The target was a DUF7344 domain-containing protein from Haladaptatus, and the sequence used may represent only one of its domains.

Target sequence: MKPVNTVHQPLSVDTACALLAHQHRRVILEHLQKTERGTATLSELTTSIQTQGDEIESAQQGRSVLLHQHLPKLADHGLIDYDHRSETVRYRDDSQIERLLELGRFYK

Starting nanobody (VHH) sequence: QVQLVESGGGLVQAGGSLRLSCAASGRSQKHISLGWFRQAQGKEREFVATIHVPHHALYYTNSVKGRFTISRDDATNTVYLQMNSLKPEDTAIYYCAADPKMDKNGLQYIDYSGYWGQGTQVTVSS

The site centred on a helical stretch of the target from Q60 to A75, together with nearby loops and R25. Residues are numbered sequentially along each chain, without an antibody numbering scheme. All structures were computer models, and every effect on binding was predicted from those models, not measured.

The starting nanobody made much of its contact through the framework. Its F37, F47 and W116 lay against a surface formed by target Q61, V65 and H68, while its E44 and K65 formed salt bridges with target R25 and E57, respectively. CDR2 sat near the start of the helix, and D99 in CDR3 paired with target R63. Each design was made from the running best and compared with it.

The first design introduced A98P in CDR3, and predicted affinity fell. The backbone of A98 had formed a hydrogen bond with target H68, whereas the proline variant could not be placed reliably on the target. Proline lacks an amide hydrogen and restricts the backbone, so it may have disturbed the geometry of that bond. The starting nanobody remained the running best.

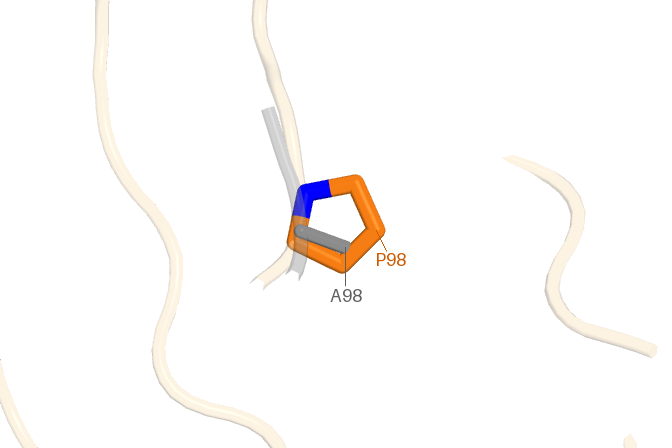
The A98P edit is shown with the old side chain in gray and the new one in orange; target residues, blue in close-ups, are too distant to appear here. Throughout, dashed lines are the polar contacts of just the one model drawn; the text follows the consensus of the predictions, so the two can differ.

Combining H52N and Y59S in CDR2 made the modelled interaction stronger. H52 had rested against target Q60, and N52 kept that contact while adding a hydrogen bond to it. Y59 had lain against target E57 and S58, whereas S59 hydrogen-bonded to S58 and contacted Q61. Smaller polar side chains appeared to suit this polar end of the helix, although this design alone could not divide the credit. Both edits were carried forward.

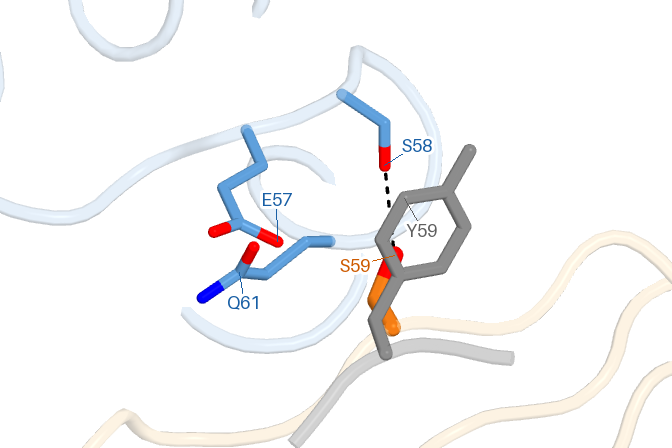
Y59S is shown with target E57, S58 and Q61.

The CDR3 edits P100E and Y112E were together predicted to destabilize the complex. P100 had contacted target L67, and Y112 had covered L67, P72 and Y82. E100 found no lasting partner, and E112 only grazed target H84. Charged carboxylates were probably poor replacements for rings on this largely nonpolar patch, and neither edit was kept.

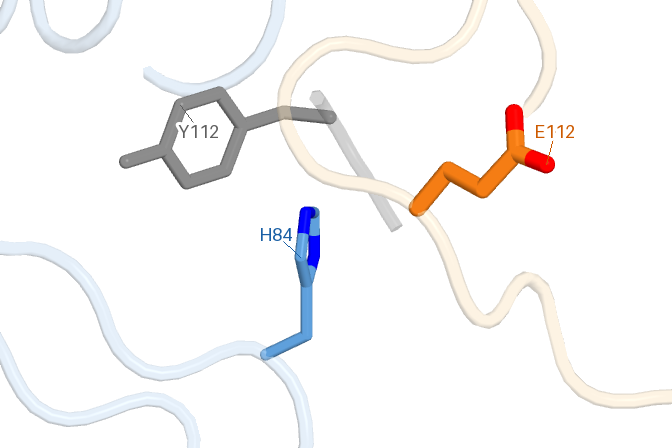
Y112E is shown near target H84, with the old binder superimposed on the new pose.

With P100E alone, computed binding also went down. The contact with target L67 gave way to a marginal one with R63, and a new hydrogen bond from binder R45 to the backbone of target H68 did not compensate. The proline may have contributed both nonpolar contact and loop shape. Its replacement was unfavorable even without Y112E, and P100 was retained.

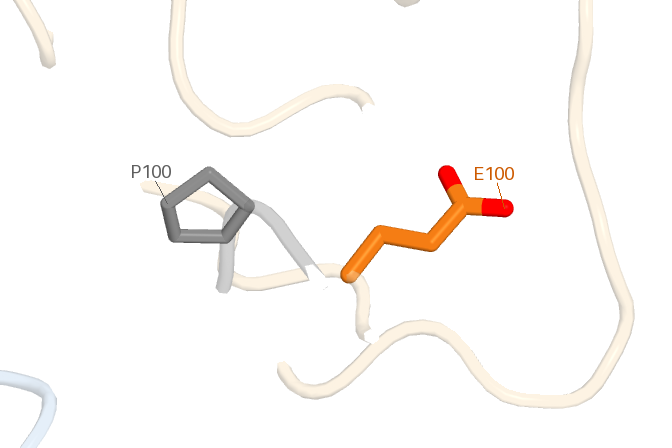
P100E is shown with the old binder superimposed on the new pose and no target residue near enough to draw.

A design carrying A97Q and K101E in CDR3 lowered predicted affinity sharply. A97 had sat against target H68, and K101 had been close to the like-charged target R63. Reversing that charge might have been expected to help, but the variant yielded no dependable binding pose. Glutamine may have been too large for the space beside H68, though the effects of the edits could not be separated. Both were dropped.

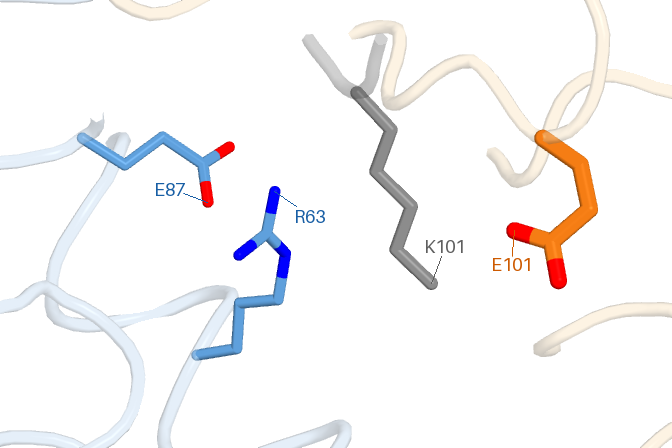
K101E is shown with target R63 and E87, with the variant superimposed on the earlier design's pose.

S59Y restored the original CDR2 tyrosine, and the modelled interaction became weaker. The tyrosine touched target S58 but lacked the serine's hydrogen bond to it and its contact with Q61. Because binder N52 was unchanged, this comparison supported a benefit from S59 itself, plausibly because its hydroxyl sat at the right distance from S58. The serine stayed.

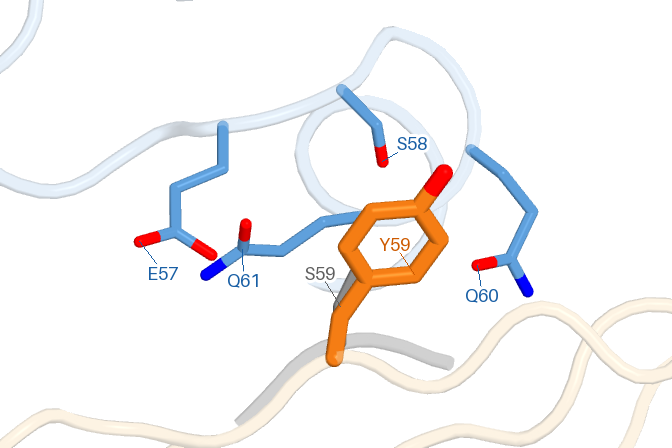
S59Y is shown among target E57, S58, Q60 and Q61.

Computed binding went down with Y115R, at the end of CDR3. Neither side chain made a persistent contact with the target, but binder Y112 lost its contact with target P72. The effect may therefore have been indirect, through the way the loop presented Y112. The running best was unchanged.

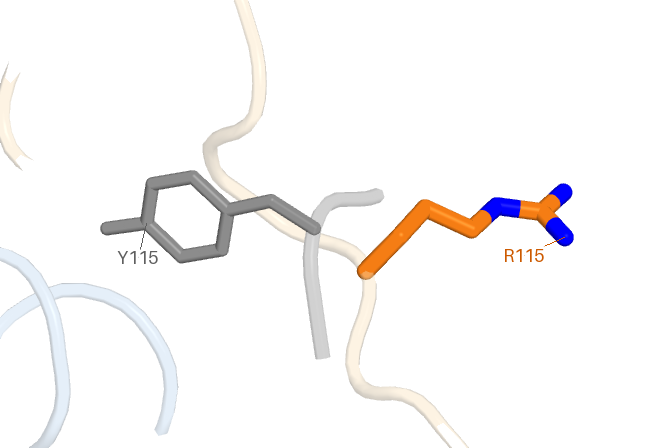
Y115R is shown with the old binder overlaid on the new pose and no target residue within drawing range.

N52D, in CDR2, was predicted to stabilize the complex. The aspartate stayed against target Q60 without the asparagine's hydrogen bond, and binder Y112 lost its contact with target Y82. These contacts did not explain the gain, although a longer-range attraction to target R63 was one possibility. D52 joined S59 in the running best.

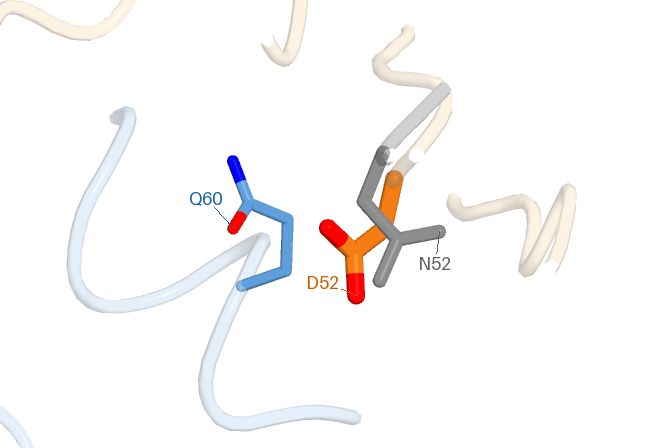
N52D is shown beside target Q60.

Predicted affinity rose when A98D and Y112F were introduced together in CDR3. D98 preserved the backbone hydrogen bond to target H68. In the running best, Y112 had hydrogen-bonded to the backbone of target L67 and touched H84, whereas F112 settled against L71, P72, Y82 and H84. Binder Y115 also gained a contact with target H68 and a hydrogen bond to H84, and binder T50 met target Q61. Removing the hydroxyl may have let the ring sit better on the nonpolar patch, but neither edit was tested alone. Both were carried forward.

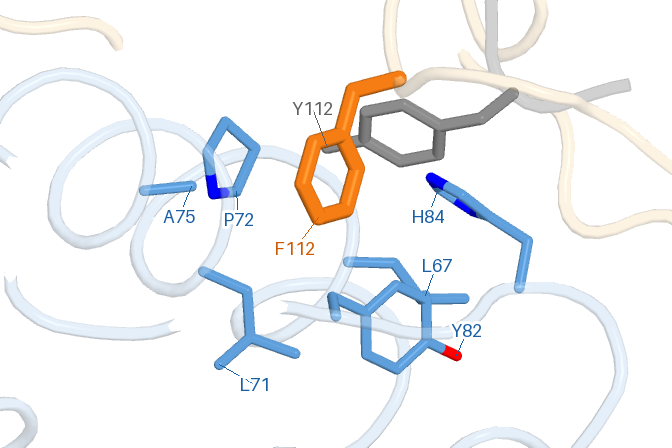
Y112F is shown with target L67, L71, P72, A75, Y82 and H84, with the old binder overlaid on the new pose.

At the same CDR3 position, F112N made the modelled interaction much weaker. Asparagine kept none of the ring's contacts. Binder Y115 also lost its contact with target H68 and its hydrogen bond to H84, and the bond from binder R45 to the H68 backbone, present in the running best, disappeared. A small polar amide seemed unable to cover the patch or support the neighbouring contacts, and the edit was discarded.

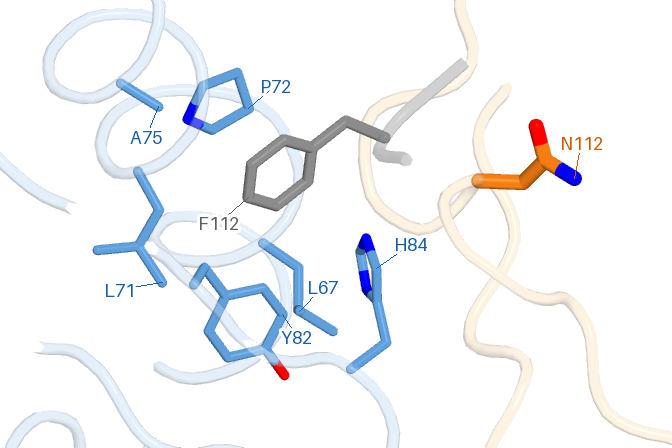
F112N is shown with target L67, L71, P72, A75, Y82 and H84.

F112V produced a large fall in predicted affinity. Although nonpolar, valine made no sustained contact with the surface that phenylalanine had covered. The hydrogen bonds from binder R45 to target H68 and from binder S59 to target S58 were lost, as was the contact between binder Y115 and H68. Hydrophobicity alone was apparently insufficient without the reach and breadth of the ring, and F112 was retained.

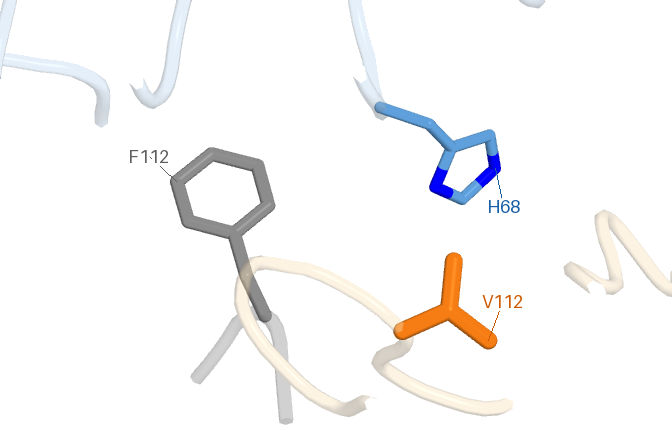
F112V is shown with target H68, with the old binder superimposed on the new pose.

The CDR3 edit Y115K was predicted to destabilize the complex substantially. By this stage Y115 lay against target L67, H68 and H84 and hydrogen-bonded to H84, while lysine held no stable contact. Binder R45 lost its bond to H68, and binder W116 lost contact with target P72. New contacts from binder I110 to target H68 and from binder F112 to target A75 did not make up the difference. As with arginine earlier, a flexible cation seemed a poor substitute for tyrosine, and the edit was not kept.

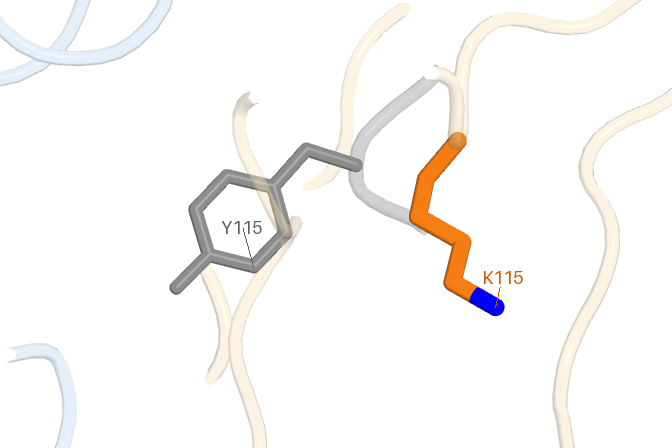
Y115K is shown with the old binder overlaid on the new pose and no target residue close enough to include.

Pairing S33D in CDR1 with M102L in CDR3 reduced computed binding. D33 made fuller contact with target Q60 than the serine had, and position 102 had no consistent target partner in either form. The hydrogen bond from binder R45 to target H68 was lost, but the local contacts offered no clear explanation and did not show which edit was responsible. Neither was retained.

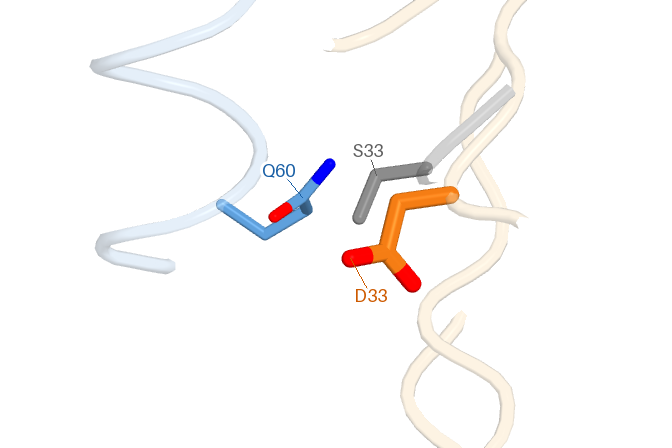
S33D is shown next to target Q60.

With F112P in CDR3, predicted affinity fell steeply. Proline still touched target H84 but no longer reached L71, P72 or Y82. Binder Y115 lost its hold on H84 and binder W116 its contact with P72, despite a new backbone hydrogen bond between binder I51 and target Q60. The result again suggested a need for a large aromatic side chain, with backbone restriction a possible further cost. The running best kept F112.

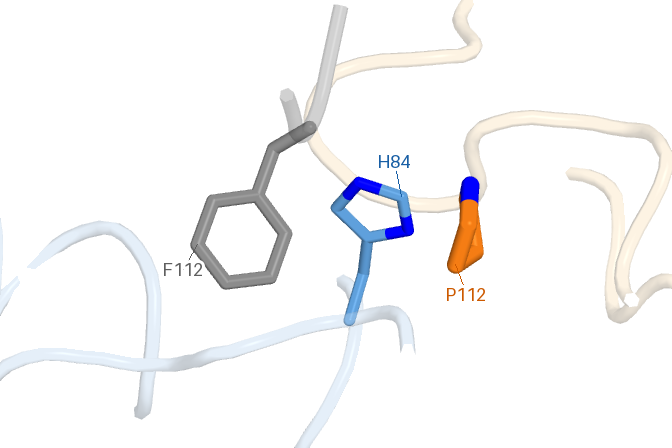
F112P is shown near target H84, with the old binder superimposed on the new pose.

I110L, also in CDR3, left computed binding essentially unchanged. Both isomers only brushed target H84, and binder Y109 gained a contact with that residue. This peripheral position seemed to tolerate a change in side-chain branching, but the edit was not carried forward.

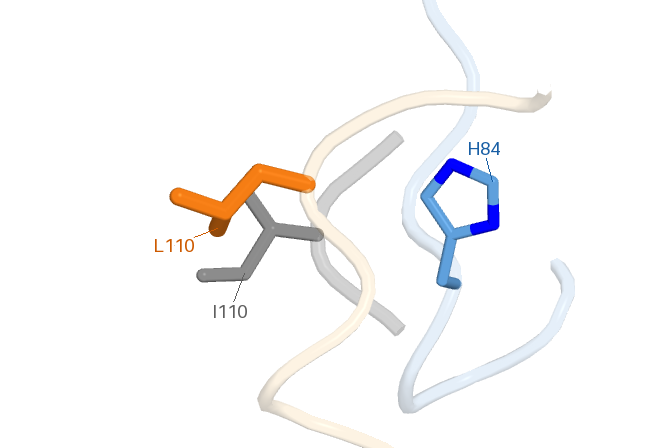
I110L is shown beside target H84.

S59T in CDR2 combined with Y115N in CDR3 made the modelled interaction far weaker. Threonine reproduced the serine's hydrogen bond to target S58 and its contact with Q61, whereas N115 lost the tyrosine's contacts with target L67, H68 and H84. Binder R45, F112 and W116 also lost interactions with target H68, H84 and P72, respectively, although binder Y109 gained one with H84. This pattern made Y115N the likelier cause, but the edit was not isolated. Both edits were dropped.

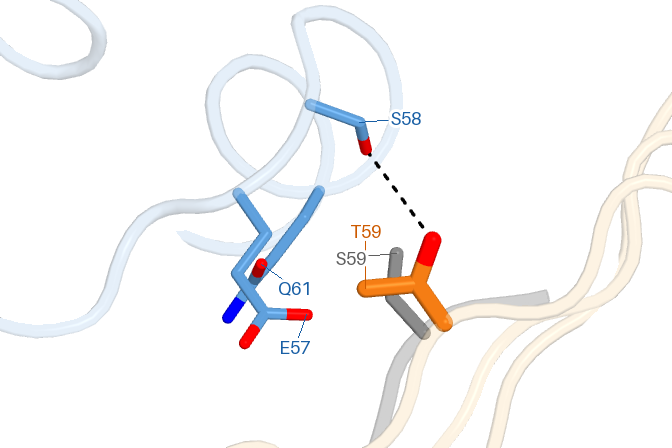
S59T is shown with target E57, S58 and Q61.

The best design overall carried H52D, Y59S, A98D and Y112F relative to the starting nanobody. Its predicted affinity was far higher than at the start, and its interface was modelled with moderate confidence.

Final nanobody sequence: QVQLVESGGGLVQAGGSLRLSCAASGRSQKHISLGWFRQAQGKEREFVATIDVPHHALSYTNSVKGRFTISRDDATNTVYLQMNSLKPEDTAIYYCADDPKMDKNGLQYIDFSGYWGQGTQVTVSS

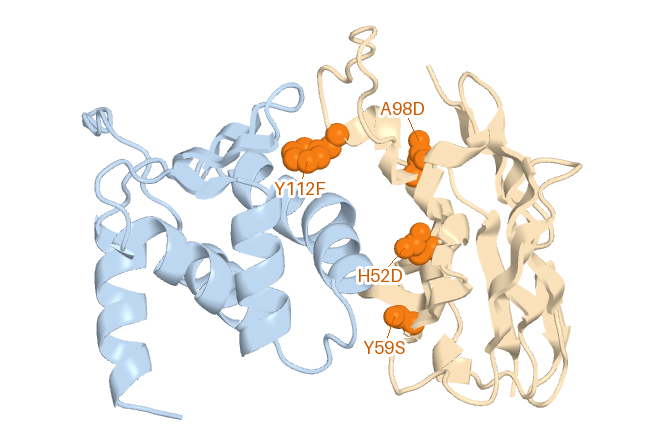
The final complex is shown with the target in pale blue, the binder in pale orange and the side chains that differ from the start as orange spheres.

The predictions favored a binder that covered the target helix and the adjoining patch with aromatic side chains. In CDR3, this meant phenylalanine at 112 against target L71, P72, Y82 and H84, and tyrosine at 115 against target L67, H68 and H84. At the polar end of the site, they favored a small hydrogen-bonding residue at binder position 59, facing target S58 and Q61, and aspartate at 52, beside target Q60. Position 98 accommodated alanine or aspartate with its backbone bond to target H68 intact. The binder's framework aromatics F37, F47 and W116, its hydrogen bonds from R45 and its salt bridges from E44, K65 and D99 also carried the modelled interface, although these residues were never edited.

The predictions argued against small or non-aromatic residues at binder position 112, cations at 115, tyrosine at 59, proline at 98 and glutamate in place of P100. A97Q with K101E, S33D with M102L and S59T with Y115N were disfavored as pairs. Several unfavorable edits added a contact while disturbing others, so a new contact was best judged by what happened across the whole modelled interface.